Interviewer: A tryptophan on a β-strand marks this site on our target, a PAS domain-containing protein from the Terrabacteria group.

The target sequence is: MVSLLAARRVCWQHSMAQLPVELILMRQLASYLATPIFLVGPEGELLFYNEAAEGVLGYRFDEAVELPLAQWIREFPLFNTESGEPLSVDEIPVLRALRERDPVHGSLLYERPSGERVPVLATAIPLVGQGGRVLGAAAIFWPVSGGANA

The starting 81-residue minibinder is: MEEKSLEELKKEMEKYIKIFEEEVKKTPKDPSISDLYKQWLEPLGRELVPLMFVLIEEKNKELLAVALNFFKEVVKAFINQ

Backbone model:
């Protein structure tokens, strides 16, 4: 069975070659951190998530792959914590931070590839370049009660 | 705007470290539900501080500028909610 990530890898490799230096450096910075970090570009496309995020998300990051917004929403399904309904694009914290140009806090459910829904707190932060231009956003996230009574 | 010197970046970093430390001191050990995010942001802020000092010692101005901008946004997020 062909993985959706494998099929999309070929399609998006050219996009990574054109990242601004600030996003390349931010990816380098995030790779040094133990905090889970998920980076998106100016159009909401997934650019990178670090090793700490791999443990929460249930996927290893393949650095040769960018996913457009419509695709990573399907690979990383997000739900409202109270209703259990899928989050709309305008409710997703990292996309809100990108549009609003301010930090955003949110509570959500993430569904791992196993089907397990994990409650997560997220803070999303805009990534600002020269002249106040928003280059992307970073989601910082943490499972709230991953596995009862830890 | 203008490119900042290493000294300007260091001065700005020290300013934001002080702000961060003061806000951490104000935060109770068991914060209210509306402030729970501070339990997750505080470790991130604490990771970034020694990393920025290492970047100063290495004179890595480009990565320091990115780290400092990110730290400033973390501090803003810590206070804002």
């Amino acid at each position: 069975m062909v993985s959706l990530l494998a099929a999309r890898r070929v399609c998006w490799q050219h996009s990574m070659a054109q990242l601004p230096v600030e996003l390349i450096l931010m990816r380098q910075l995030a790779s040094y951190l133990a905090t889970p970090i998920f980076l998106v570009g100016p159009e909401g496309e997934l650019l990178f998530y670090n090793e700490a995020a791999e443990g929460v998300l249930g996927y290893r990051f393949d650095e040769a792959v960018e996913l457009p917004l419509a695709q990573w929403i399907r690979e990383f399904p997000l739900f409202n914590t109270e209703s259990g309904e899928p989050l709309s694009v305008d409710e997703i914290p990292v996309l809100r931070a990108l549009r609003e140009r301010d930090p955003v806090h949110g509570s959500l459910l993430y569904e791992r590839p196993s089907g397990e829904r994990v409650p997560v707190l997220a803070t999303a932060i805009p990534l600002v370049g020269q002249g106040g231009r928003v280059l992307g956003a970073a989601a910082i996230f943490w499972p709230v009660s991953g596995g009862a009574n830890a | 705007m203008e490119e900042k010197s290493l000294e300007e970046l260091k001065k700005e970093m020290e300013k934001y470290i002080k702000i961060f430390e003061e806000e951490v001191k104000k935060t109770p050990k068991d914060p209210s539900i509306s402030d729970l995010y501070k339990q997750w942001l505080e470790p991130l802020g604490r990771e970034l501080v020694p990393l920025m000092f290492v970047l100063i010692e290495e004179k890595n101005k480009e990565l320091l500028a990115v780290a400092l901008n990110f730290f400033k946004e973390v501090v803003k997020a810590f206070i804002n909610q």

Designer: That is target W142. Binder helices 2 and 3 cover its sheet and a neighboring helix. All structures and outcomes here are computed, by comparing predicted interfaces, rather than measured.

Interviewer: Tell me what binder replacements L51->M + K76->H do to affinity.

Designer: They leave predicted affinity about unchanged, so the baseline, our best design so far, stays. Methionine keeps target L29 and Y32 and adds L33, while histidine gives up the salt bridge to target D102.

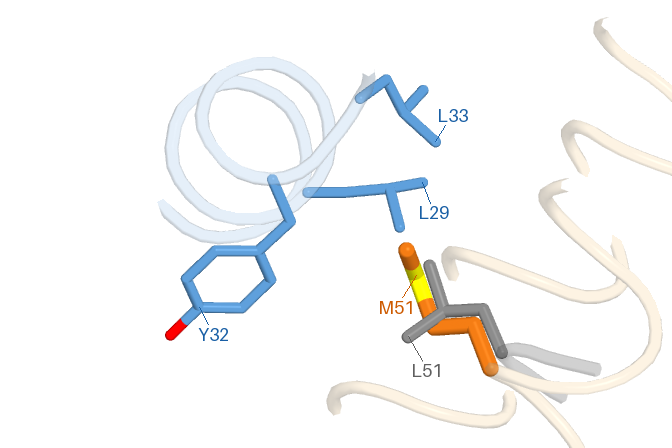
L51->M beside target L29, Y32 and L33, with the old side chain gray, the new orange and target residues blue. Only one of the repeated predictions is pictured each time, with dashes for its possible hydrogen bonds; the text goes by what most predictions agree on, which may be fewer bonds.

Interviewer: How does K76->I + A77->Y + Q81->H fare?

Designer: Far worse, in the prediction. The bridge to target D102, contacts with P103 and the backbone hydrogen bond to H105 disappear. Tyrosine may be too bulky for alanine's place.

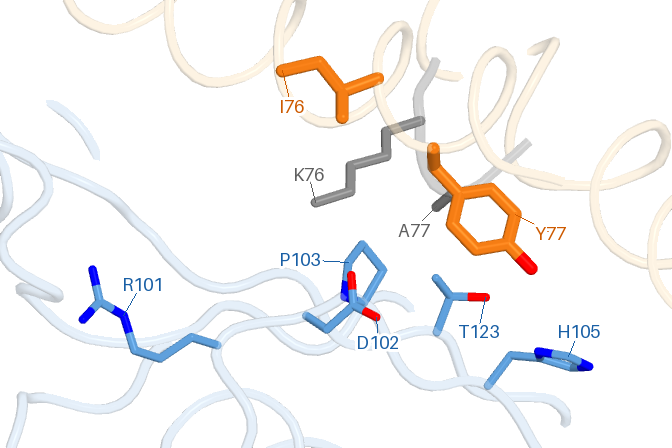
A77->Y and K76->I near target D102, P103 and H105.

Interviewer: Where does Y37->G + A67->R + K76->S stand?

Designer: Far behind, with no reliable placement predicted. Glycine removes a ring that met target H105, and arginine puts charge where alanine met target L29, but the causes can't be separated.

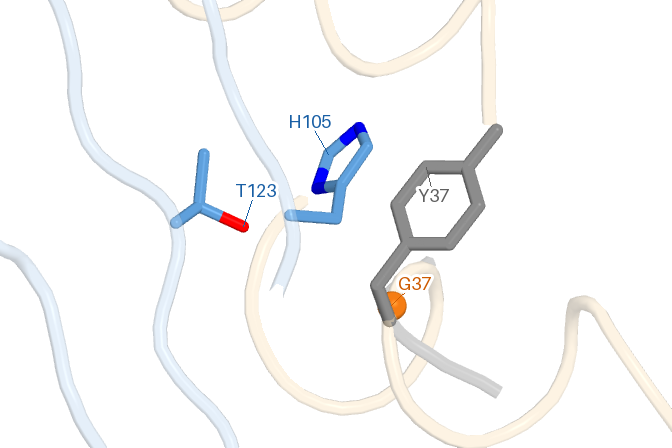
Y37->G, overlaid on the earlier pose, near target H105 and T123.

Interviewer: How would E47->G + L63->F + N69->D change engagement?

Designer: It greatly weakens predicted engagement, leaving the binding arrangement uncertain. Glycine cannot reproduce glutamate's side-chain hydrogen bonds to target A34 and T35, and phenylalanine might crowd target L25 and Q28.

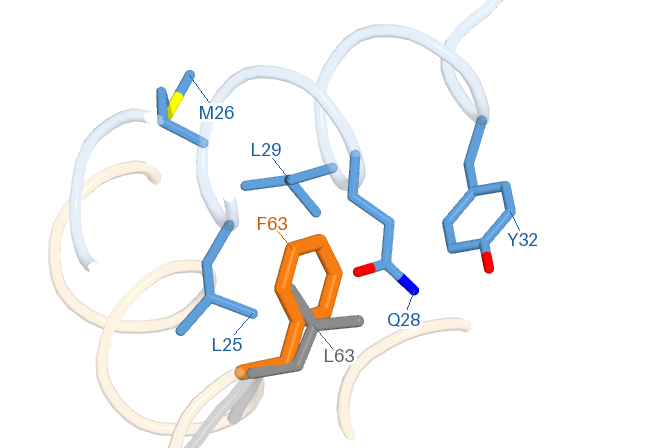
L63->F, overlaid on the earlier pose, near target L25 and Q28.

Interviewer: Could E47->M + V66->I boost binding?

Designer: No, predicted binding falls sharply. Isoleucine keeps its contacts and adds target E22. Methionine still rests against target L33 and A34 but loses the hydrogen bonds, suggesting that packing alone is insufficient there.

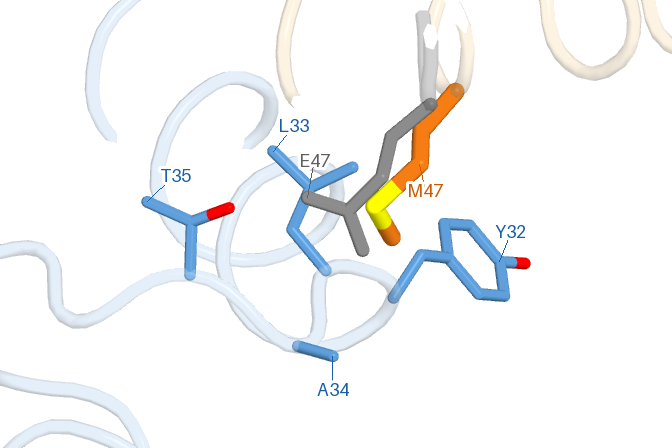
E47->M beside target L33, A34 and T35.

Interviewer: What does E3->N + W40->R do to affinity?

Designer: It raises predicted affinity, and this variant becomes the baseline. Position 3 makes no lasting contact. Arginine leaves target L121 but stays against W142, whose ring could suit a positive charge. Binder M1 and Q81 gain hydrogen bonds to target Q130 and H105, respectively. Neither replacement can take sole credit.

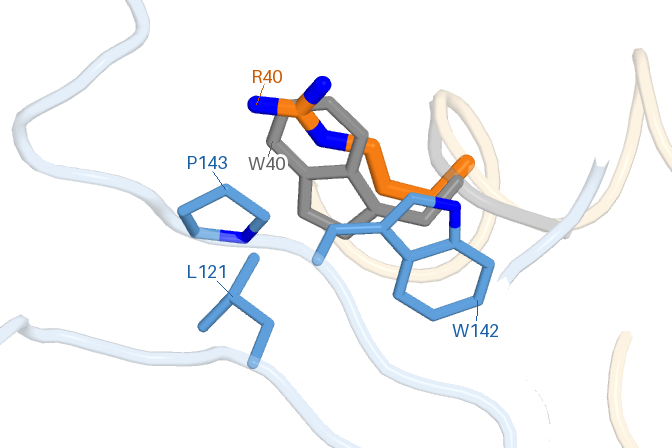
W40->R near target L121 and W142.

Interviewer: How does R40->A + E47->Y fare against that baseline?

Designer: Far worse, with no dependable complex predicted. Alanine has little reach toward target W142, and tyrosine probably cannot mimic glutamate's bonding to the target's A34–T35 loop.

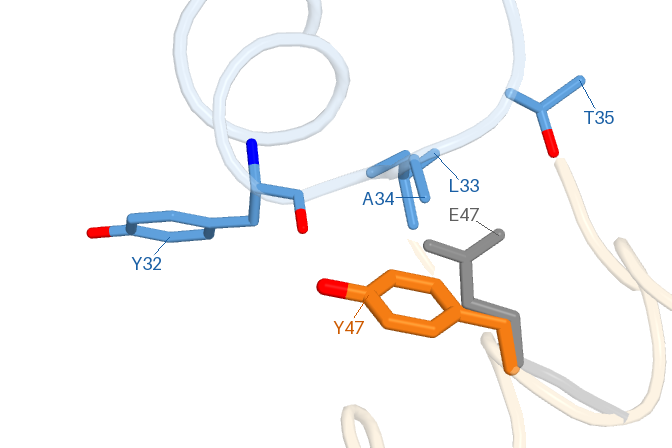
E47->Y, overlaid on the earlier pose, near target A34 and T35.

Interviewer: Where does P43->D + L48->V stand?

Designer: About level in predicted binding, so it isn't kept. Position 43 stays off the interface, and the smaller valine still reaches target L33.

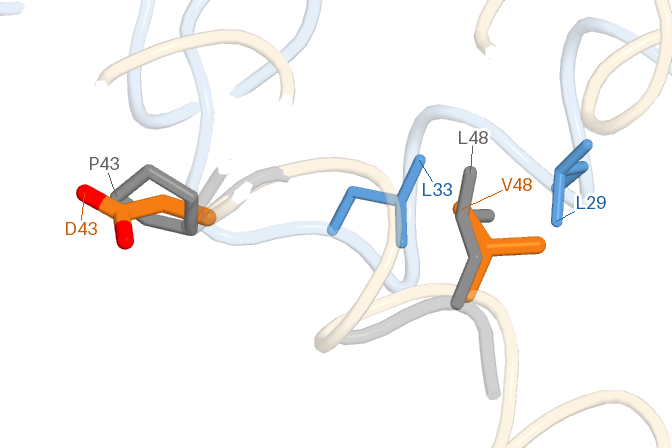
L48->V and P43->D with target L29 and L33.

Interviewer: How would R40->Q + L44->A change engagement?

Designer: Modelled engagement hardly changes, and the baseline stays. Glutamine still meets target W142, so the charge seems dispensable. Alanine loses target I140, perhaps offset by binder E47 regaining a bond to the backbone of target T35.

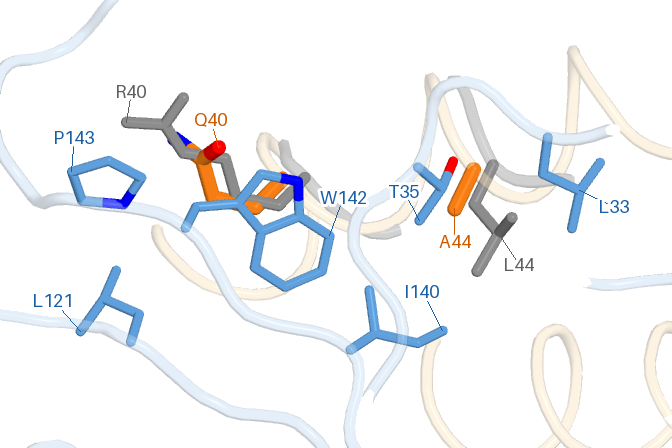
L44->A and R40->Q near target T35, I140 and W142.

Interviewer: Could L41->V + F70->M + A77->I boost binding?

Designer: No, a large drop is predicted. Valine retains its contacts, but methionine loses target I125 and I140, and isoleucine loses the backbone bond to target H105. Helix 3 seems to lose its hold on the sheet.

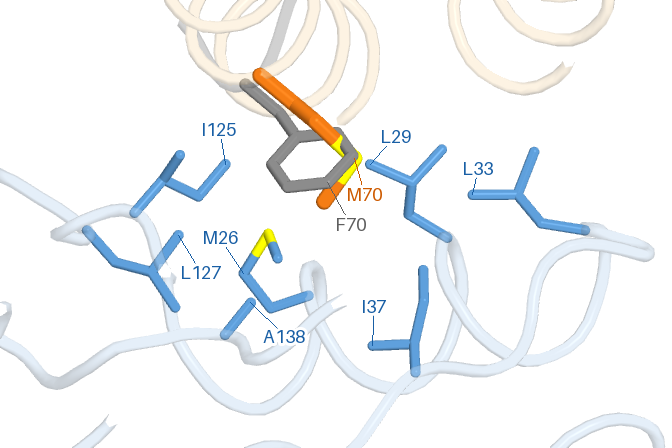
F70->M near target M26, L29 and I125.

Interviewer: Tell me what K59->G + E73->S + Q81->A does to affinity.

Designer: It raises computed affinity, giving a new baseline. Loop position 59 has no stable target contact, serine still meets target I125, and alanine touches target H105 without glutamine's hydrogen bond. These contacts don't explain the gain.

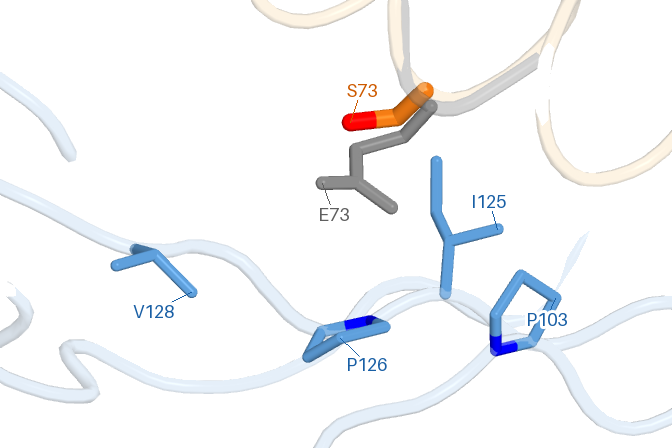
E73->S near target P103 and I125.

Interviewer: How does Y37->I + R40->S fare?

Designer: Far worse, by prediction. Serine keeps target W142 and adds a backbone bond. In the baseline, tyrosine touches target H105, G106 and L121 and hydrogen-bonds to the G106 and S107 backbone. Isoleucine retains only H105.

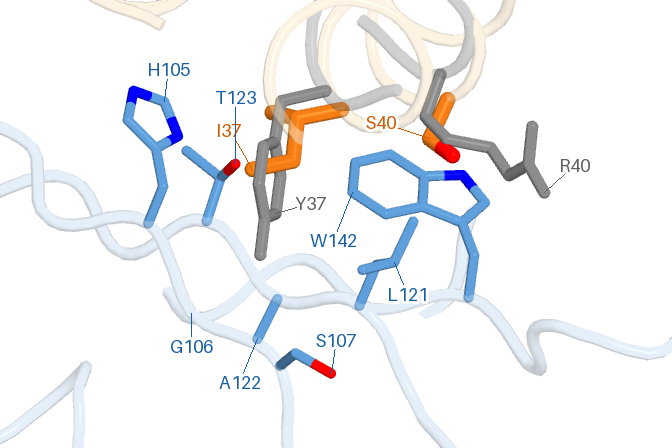
Y37->I and R40->S near target H105, G106, S107 and W142.

Interviewer: Where does Y37->I + R46->Y stand?

Designer: Far behind in predicted binding. Position 46 remains off the interface, while isoleucine, lacking ring and hydroxyl, sheds the same contacts. That implicates Y37->I, although neither variant isolates it.

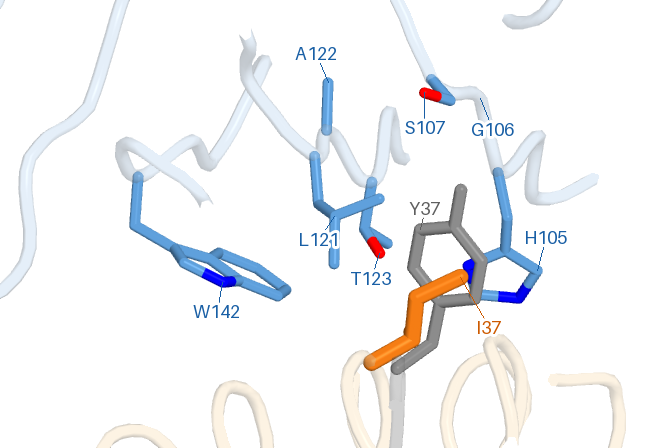
Y37->I beside target H105, G106 and S107.

Interviewer: How would R40->Y + L44->A + A77->K change engagement?

Designer: It greatly weakens modelled engagement. Tyrosine picks up target I140 as alanine releases it. Lysine bonds to target P103 in place of H105, and neighboring binder K76 loses its salt bridge. Since L44->A was tolerated earlier, crowding at 77 is a plausible cause.

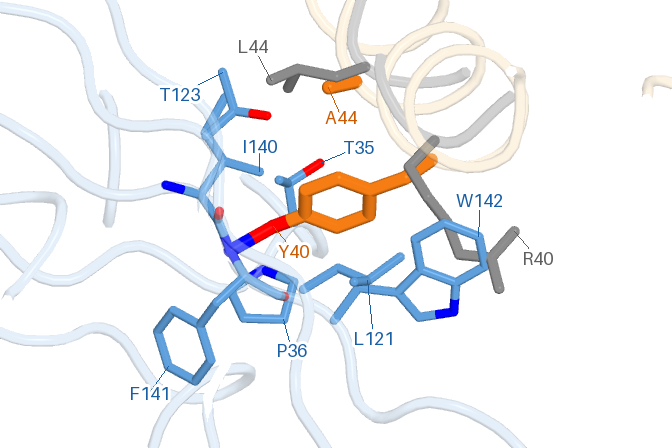
R40->Y and L44->A near target T35, I140 and W142.

Interviewer: Could R40->Y + F70->K boost binding?

Designer: No, expected binding drops steeply, and the binder's placement is unresolved. Phenylalanine sat among target M26, L29, I37 and I140, a greasy pocket where burying lysine's charge is probably costly.

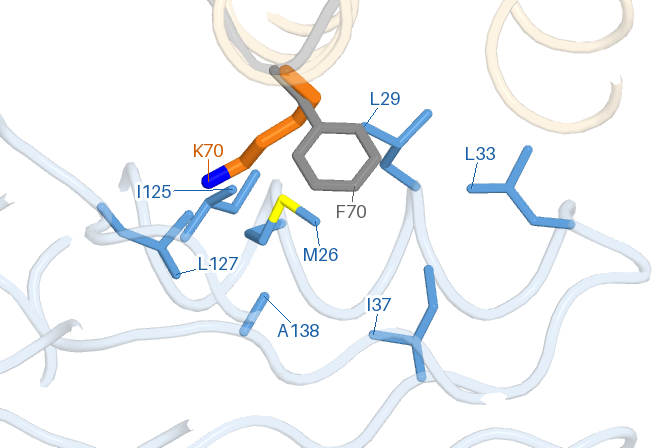
F70->K, overlaid on the earlier pose, near target M26, L29 and I37.

Interviewer: What does E47->P + F70->I do to affinity?

Designer: It lowers predicted affinity severely, and the binder shifts. Proline forfeits the bonds to target A34 and T35 and may distort helix 2. Isoleucine meets target L25 instead of filling phenylalanine's pocket.

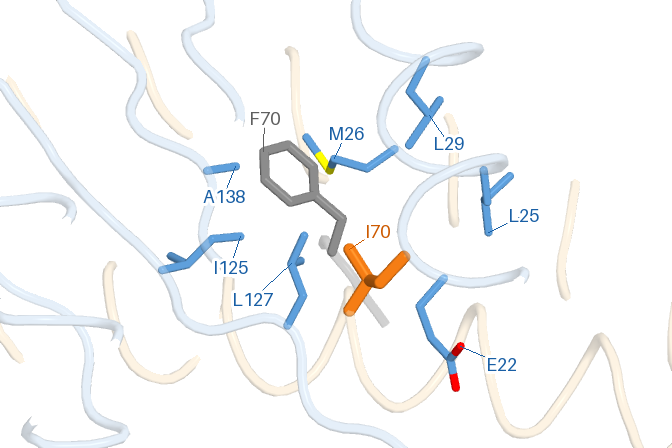
F70->I near target L25, M26 and L29.

Interviewer: How does L41->T + N80->M fare?

Designer: It is predicted to fare worse. Methionine settles against target P103, while threonine keeps target T123 but loses W142. A more polar side chain may suit that patch less well.

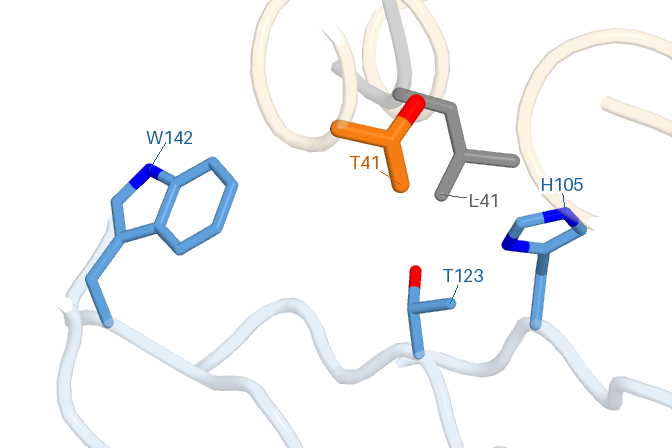
L41->T near target T123 and W142.

Interviewer: Where does I33->Y + V75->I + N80->S stand?

Designer: About level in predicted binding, so the baseline stays. Tyrosine grazes target G106 and S107, position 75 stays clear, and serine hydrogen-bonds to target H105 without evident net benefit.

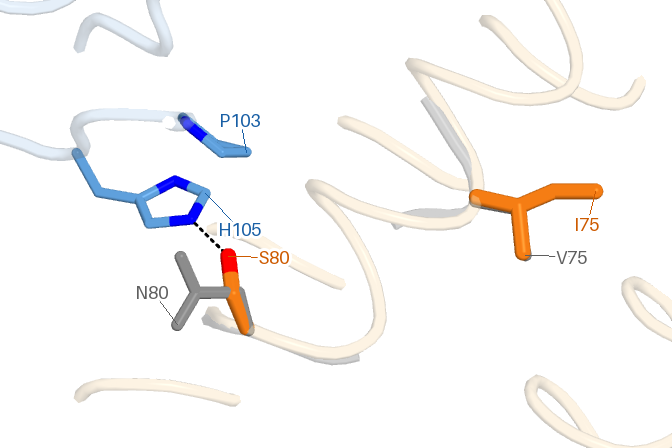
N80->S and V75->I with target P103 and H105.

Interviewer: Which design is best overall?

Designer: The predictions favor the one carrying E3->N + W40->R + K59->G + E73->S + Q81->A: MENKSLEELKKEMEKYIKIFEEEVKKTPKDPSISDLYKQRLEPLGRELVPLMFVLIEEGNKELLAVALNFFKSVVKAFINA

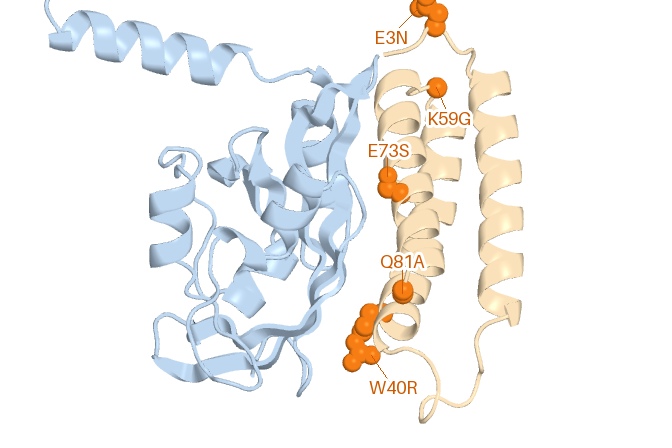
The final complex, with the target pale blue, the binder pale orange and side chains changed from the start as orange spheres.

Interviewer: What does this target want from a binder?

Designer: The predictions favor three binder anchors, inferred from combined replacements. E47 offers a carboxylate to the target's A34–T35 loop. Y37 lays a hydrogen-bonding aromatic side chain along target H105 to S107. F70 fills the hydrophobic pocket between the target's helix and sheet.

Around them, they favor a small residue at binder 77, beside target P103 and H105, and a hydrophobic one at 41, against target T123 and W142. Binder positions 40, 44, 48, 51 and 76 appear more forgiving. Variants that replace an anchor, enlarge 77 or put charge against target L29 all fare much worse in the predictions, so those are the changes to avoid.